Interviewer: The target is the bacterial large ribosomal subunit protein bL9: MKVILIEDVTSVGKAGELVNASDGYARNFLIPRGLAKEASGKNMQDLERERDVSARRANKQKKATQALVEGLEGVTCHISRKVGQQDKLFGSVTSKDIRDALSDQGIKIDKKDIVLEEPIKGLGEFSVKIKVHPGMSAGIKVVVTGEA

The starting design is a 64-residue minibinder: SRRRREIEEAMRDALYVLAEARRELREMMESGESSSEEIQSQKQFIFLLMFYIKKLLKKLRAQQ

Computed backbone of the complex, before any changes:
Amino acid sequence: MKVILIEDVTSVGKAGELVNASDGYARNFLIPRGLAKEASGKNMQDLERERDVSARRANKQKKATQALVEGLEGVTCHISRKVGQQDKLFGSVTSKDIRDALSDQGIKIDKKDIVLEEPIKGLGEFSVKIKVHPGMSAGIKVVVTGEA
Amino acid sequence: SRRRREIEEAMRDALYVLAEARRELREMMESGESSSEEIQSQKQFIFLLMFYIKKLLKKLRAQQ
Repeated sequence: MKVILIEDVTSVGKAGELVNASDGYARNFLIPRGLAKEASGKNMQDLERERDVSARRANKQKKATQALVEGLEGVTCHISRKVGQQDKLFGSVTSKDIRDALSDQGIKIDKKDIVLEEPIKGLGEFSVKIKVHPGMSAGIKVVVTGEA
Repeated sequence: SRRRREIEEAMRDALYVLAEARRELREMMESGESSSEEIQSQKQFIFLLMFYIKKLLKKLRAQQ
């Protein structure tokens, strides 16, 4: 018979999964112990309703996070530094400098979420990734100019 | 207009996600089961959402 698992059951399936079990195993073990419930028309409707709510919630979060990523991709950090010969910086622009510049714009991001493989040592425009959400990053522009 | 409706829809979605994120943060702090790193990551996400919502509000007010 088909049953909906309420808890993870080793070698049968995971919680919330629809599985086939023998009638005896389901009726005499799984269901009485609260490990599963019968896949009745009502229980299937309840499962589908719960899945629809979860899917709608996940879709809204995905849309909002993607839009947040797109909104951050319009962000530019302007950083001025003293330059030496051949437009090389006297120091470098680090993740800390980028974090501080973003904070001045009201964007709070941990240094660990600013992906900068090497400190920036020259003038110009640089694309820097920031981690917004697991699996999602935004590219921001860092414009390094010389101090006059 | 279509652009105004798109901004309004994005605002509603972002506000929904913000409310969910705040609820989740409250549960993480009350349960004591989450690490301090996980809590700080959730706080960062909430701040980014708030910045994004402020940006949407500015865009919406510019639409007449």

Where do they meet?

Designer: Every structure and outcome here is computed, not measured. The binder's first helix lies along a target helix bearing Arg57, Lys60 and Lys63. Its second helix covers the target's Leu68, Val132 and His133 and the stretch from Gly106 to Asp113. Each step mutates the parent, meaning the best design so far.

Interviewer: What does Q44V do in the second helix?

Designer: Predicted affinity falls, so the parent stays. The binder's Gln44 rests against the target's Ile109 and hydrogen-bonds to Asp113 and the Asp110 backbone. Valine's side chain cannot hydrogen-bond, which may explain the loss, though its placement is too uncertain to read.

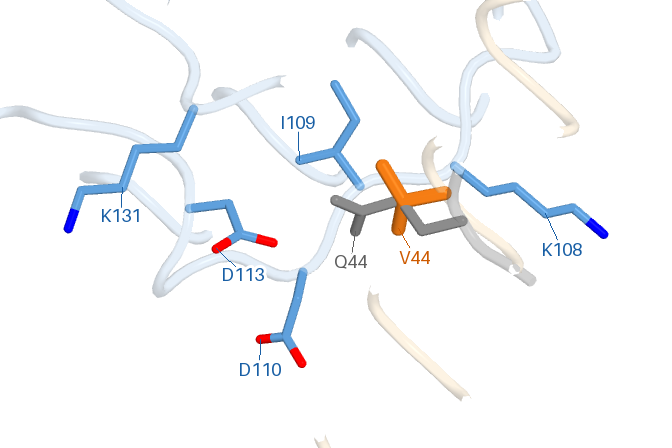
Q44V, with the old side chain gray, the new one orange and target residues, including Ile109, Asp110 and Asp113, blue. Each close-up shows one of several predicted models, with close polar atoms joined by dashes; only those that persist from model to model count as bonds in the text.

Interviewer: And F47Y, a turn further along?

Designer: The prediction is about level, and Phe47 stays. Either ring leans on the target's Lys108, and the added hydroxyl finds no new partner.

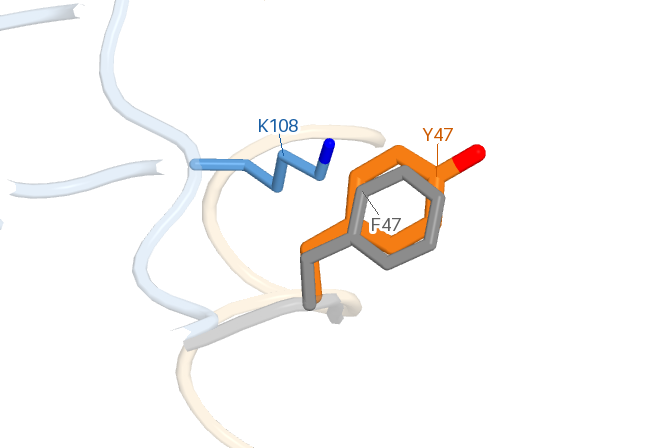
F47Y beside the target's Lys108.

Interviewer: What about Q44I?

Designer: It comes out behind in the prediction and is dropped. Isoleucine cannot be placed reliably, but like valine it is branched and nonpolar, suggesting that a greasy side chain poorly replaces an amide near the target's Asp113.

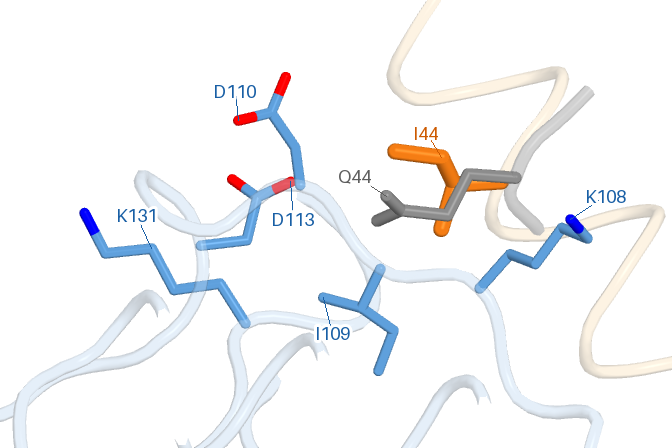
Q44I with the target's Ile109, Asp110 and Asp113.

Interviewer: How does E37G fare, early in the second helix?

Designer: Predicted affinity is roughly unchanged, so Glu37 remains. The glutamate has no consistent target partner in this parent. The glycine variant's structure is uncertain, so the tie says little.

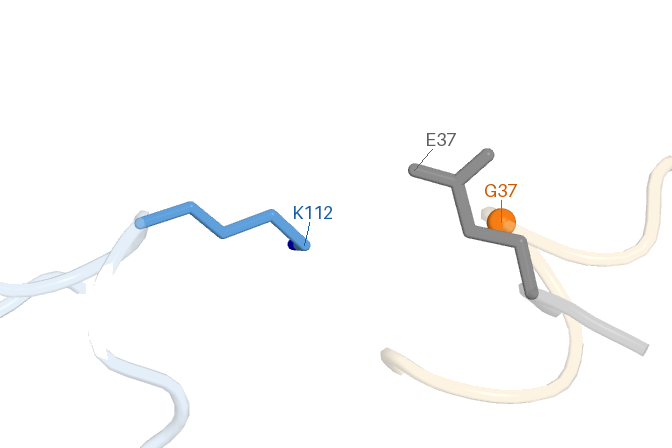
E37G with the target's Lys112.

Interviewer: What happens with Q40R, on the same helix?

Designer: The modelled interaction gets stronger, and this becomes the parent. Gln40 makes no lasting contact, whereas arginine forms salt bridges with the target's Asp110 and Asp113. It also lies against the target's like-charged Lys112, which now pairs with the binder's Glu37. The new attractions probably outweigh that repulsion.

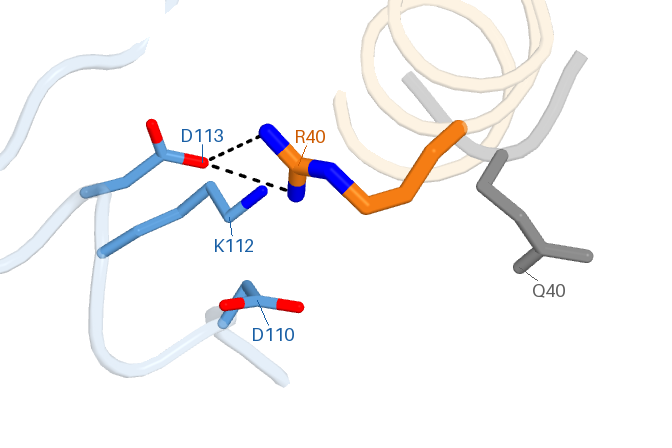
Q40R with the target's Asp110, Lys112 and Asp113.

Interviewer: What does E37D do in that setting?

Designer: Predicted affinity holds about steady, and the parent keeps glutamate. Both acids form a salt bridge with the target's Lys112, so the shorter reach seems sufficient.

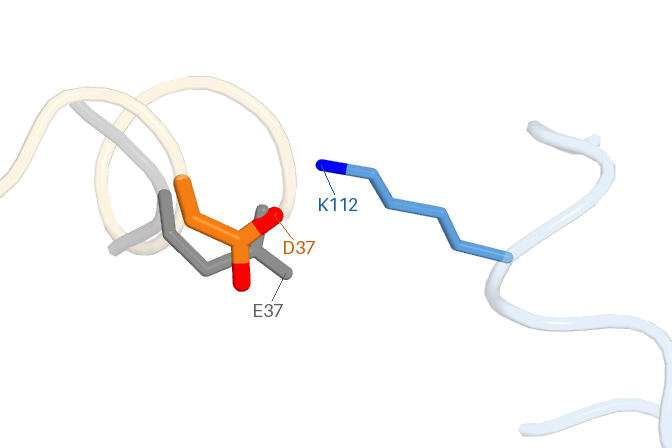
E37D beside the target's Lys112.

Interviewer: And E9Y, over in the first helix?

Designer: It roughly ties in the prediction and is set aside. The binder's Glu9 pairs with the target's Lys63, while tyrosine finds no regular partner. That salt bridge appears to contribute little.

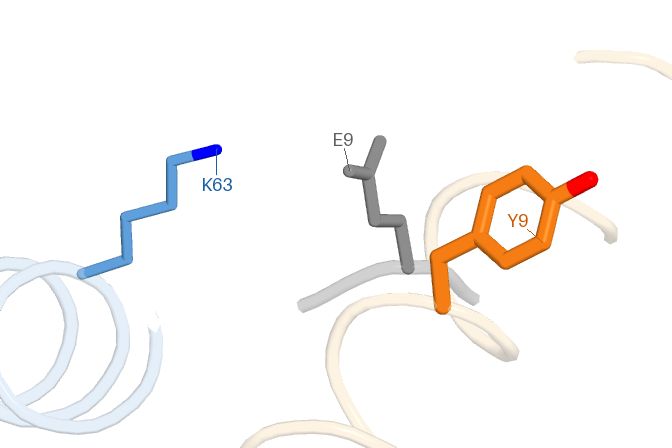
E9Y with the target's Lys63.

Interviewer: What comes of F45Y, in the middle of the second helix?

Designer: Predicted affinity rises, and the mutation is carried forward. Phenylalanine touches the target's Leu68, Val132 and His133. Tyrosine retains the His133 contact and hydrogen-bonds to the target's Thr65, while the binder's Val17 gains contact with the target's Lys60. The hydroxyl plausibly suits the polar rim of this hydrophobic patch.

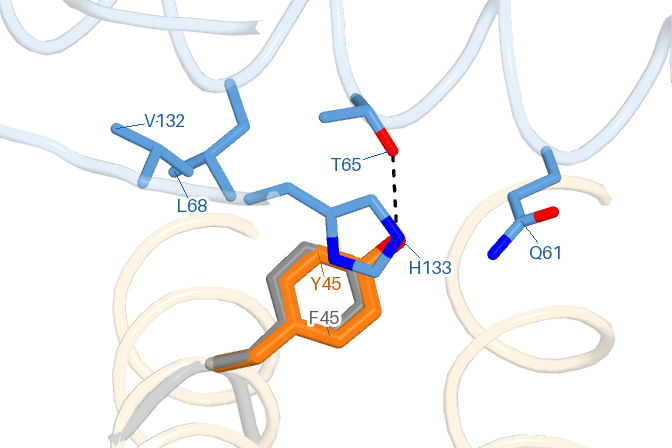
F45Y with the target's Thr65, Leu68, Val132 and His133.

Interviewer: How about L15F, in the first helix?

Designer: The modelled interaction is much the same, so Leu15 stays. Neither side chain engages the target. Elsewhere, the binder's Tyr45 settles against the target's Thr65 and the binder's Glu9 loses its salt bridge, with no evident net effect.

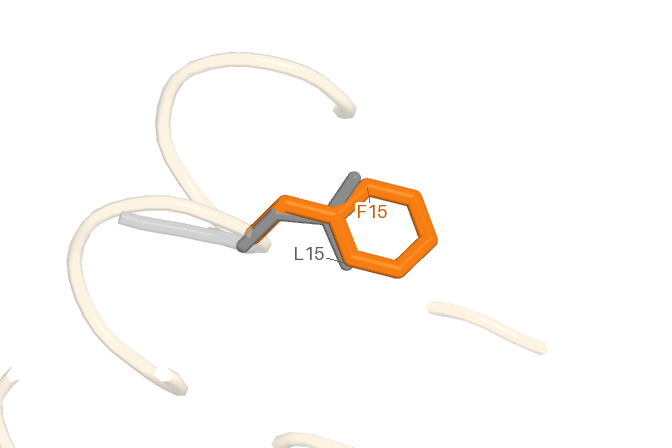
L15F, with no target residue near enough to draw.

Interviewer: What does Q44N give?

Designer: Little change in predicted affinity, and Gln44 is retained. The shorter amide still hydrogen-bonds to the target's Asp113 but gives up Ile109 and the Asp110 backbone. Other contacts shift too, including loss of the binder's Glu37 salt bridge. Set beside valine and isoleucine, this suggests that the bond to Asp113 is the important part.

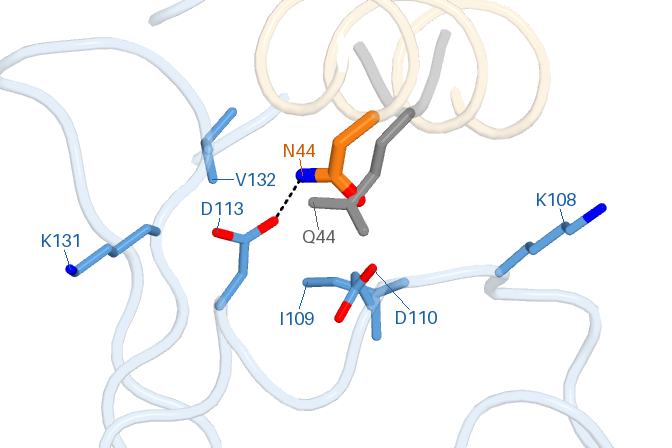
Q44N with the target's Ile109, Asp110 and Asp113.

Interviewer: And S41F, a turn earlier?

Designer: It comes out ahead in the prediction and becomes the parent. Serine has no stable contact, but the phenyl ring nestles against the target's Asp113, Lys131, Val132, His133 and Pro134. Covering that surface likely explains the gain, which comes even though the binder's Tyr16 loses its hydrogen bond to the target's Arg57.

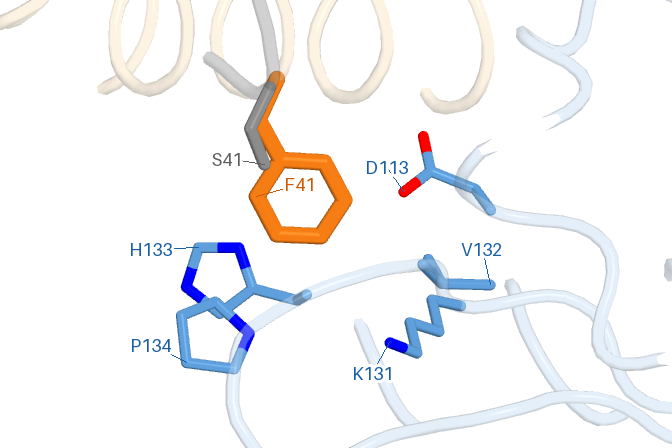
S41F with the target's Asp113 and Lys131 through Pro134.

Interviewer: What is the effect of F47R?

Designer: Predicted affinity hardly moves, so the parent stands. Phenylalanine here touches the target's Ile107 and Lys108, and arginine only Lys108, while the binder's Tyr16 regains its hydrogen bond. Position 47 apparently does not require a ring.

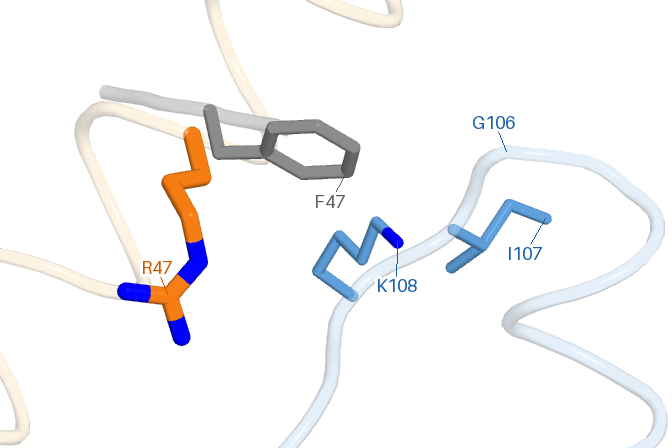
F47R with the target's Gly106, Ile107 and Lys108.

Interviewer: What about Y16F, in the first helix?

Designer: The prediction puts it about even, and Tyr16 stays. Tyrosine lies against the target's Lys60, and phenylalanine against both Arg57 and Lys60. The hydroxyl looks dispensable.

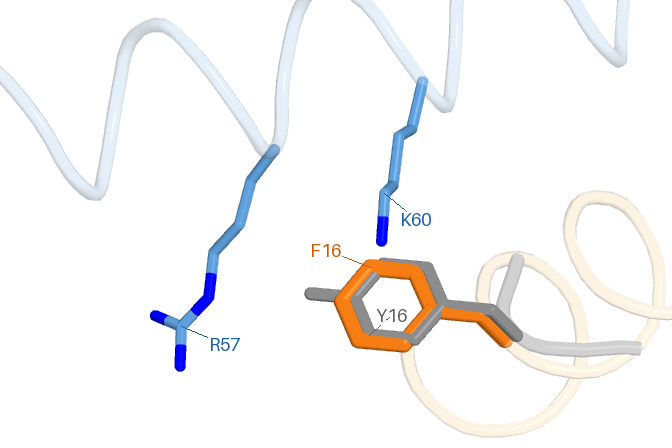
Y16F beside the target's Arg57 and Lys60.

Interviewer: How does F51W turn out, further along the second helix?

Designer: Predicted affinity increases, making this the new parent. Phenylalanine reaches only the target's Ile107. The larger indole keeps that contact and spreads across Leu68, Gly71, Leu72 and Val75, probably filling a hydrophobic hollow on the target more completely.

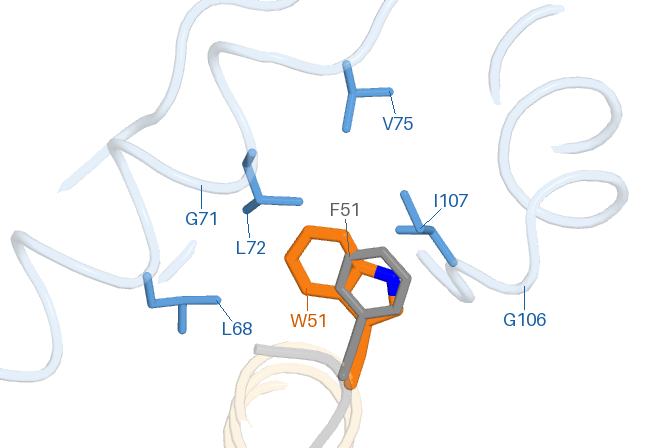
F51W with the target's Leu68, Gly71, Leu72, Val75 and Ile107.

Interviewer: And next door, Y52F?

Designer: The modelled interaction is about as strong as before, so Tyr52 remains. Both rings sit on the target's Ala67 and Leu68, which suggests that the ring does the work.

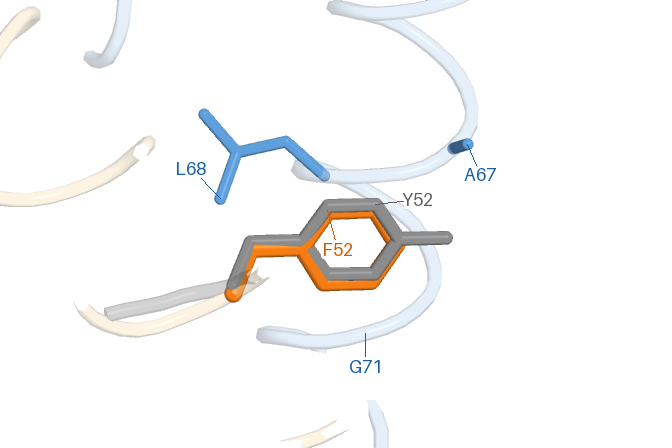
Y52F with the target's Ala67, Leu68 and Gly71.

Interviewer: What does Y16F do with the binder's Trp51 in place?

Designer: Again predicted affinity is essentially unchanged, and the mutation is not kept. Phenylalanine adds the target's Arg57 to the existing Lys60 contact, with no apparent benefit.

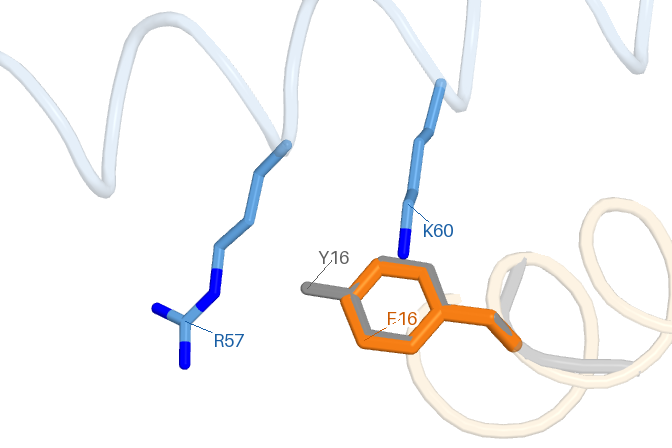
Y16F with the target's Arg57 and Lys60.

Interviewer: Which design is best overall?

Designer: The one carrying Q40R, S41F, F45Y and F51W. It comes out far ahead of the start in the prediction, with a confidently modelled interface: SRRRREIEEAMRDALYVLAEARRELREMMESGESSSEEIRFQKQYIFLLMWYIKKLLKKLRAQQ

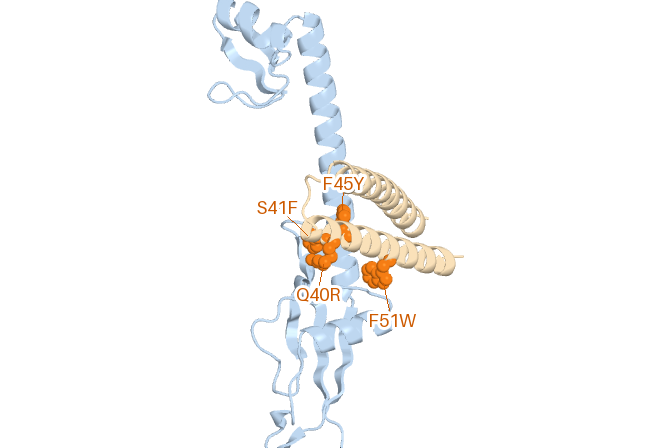
The final complex, with the target pale blue, the binder pale orange and the side chains that differ from the start as orange spheres.

Interviewer: So what does this target want from a binder?

Designer: The predictions favor a second helix that combines large aromatic side chains with well-placed polar ones. They favor tryptophan at 51 for the target's hydrophobic patch around Leu72 and Ile107, phenylalanine at 41 against its Lys131 to Pro134 stretch, and tyrosine at 45 to hydrogen-bond with its Thr65. The target's acidic Asp110 and Asp113 are best met by arginine at 40 and an amide at 44, where valine and isoleucine lower predicted affinity and are best avoided.

The binder's Leu48 and Tyr52 help cover the target's Leu68, although Leu48 is never varied and phenylalanine serves about as well at 52. The mutations at binder positions 9, 15, 16, 37 and 47 leave predicted affinity about level, so those positions appear to allow more freedom.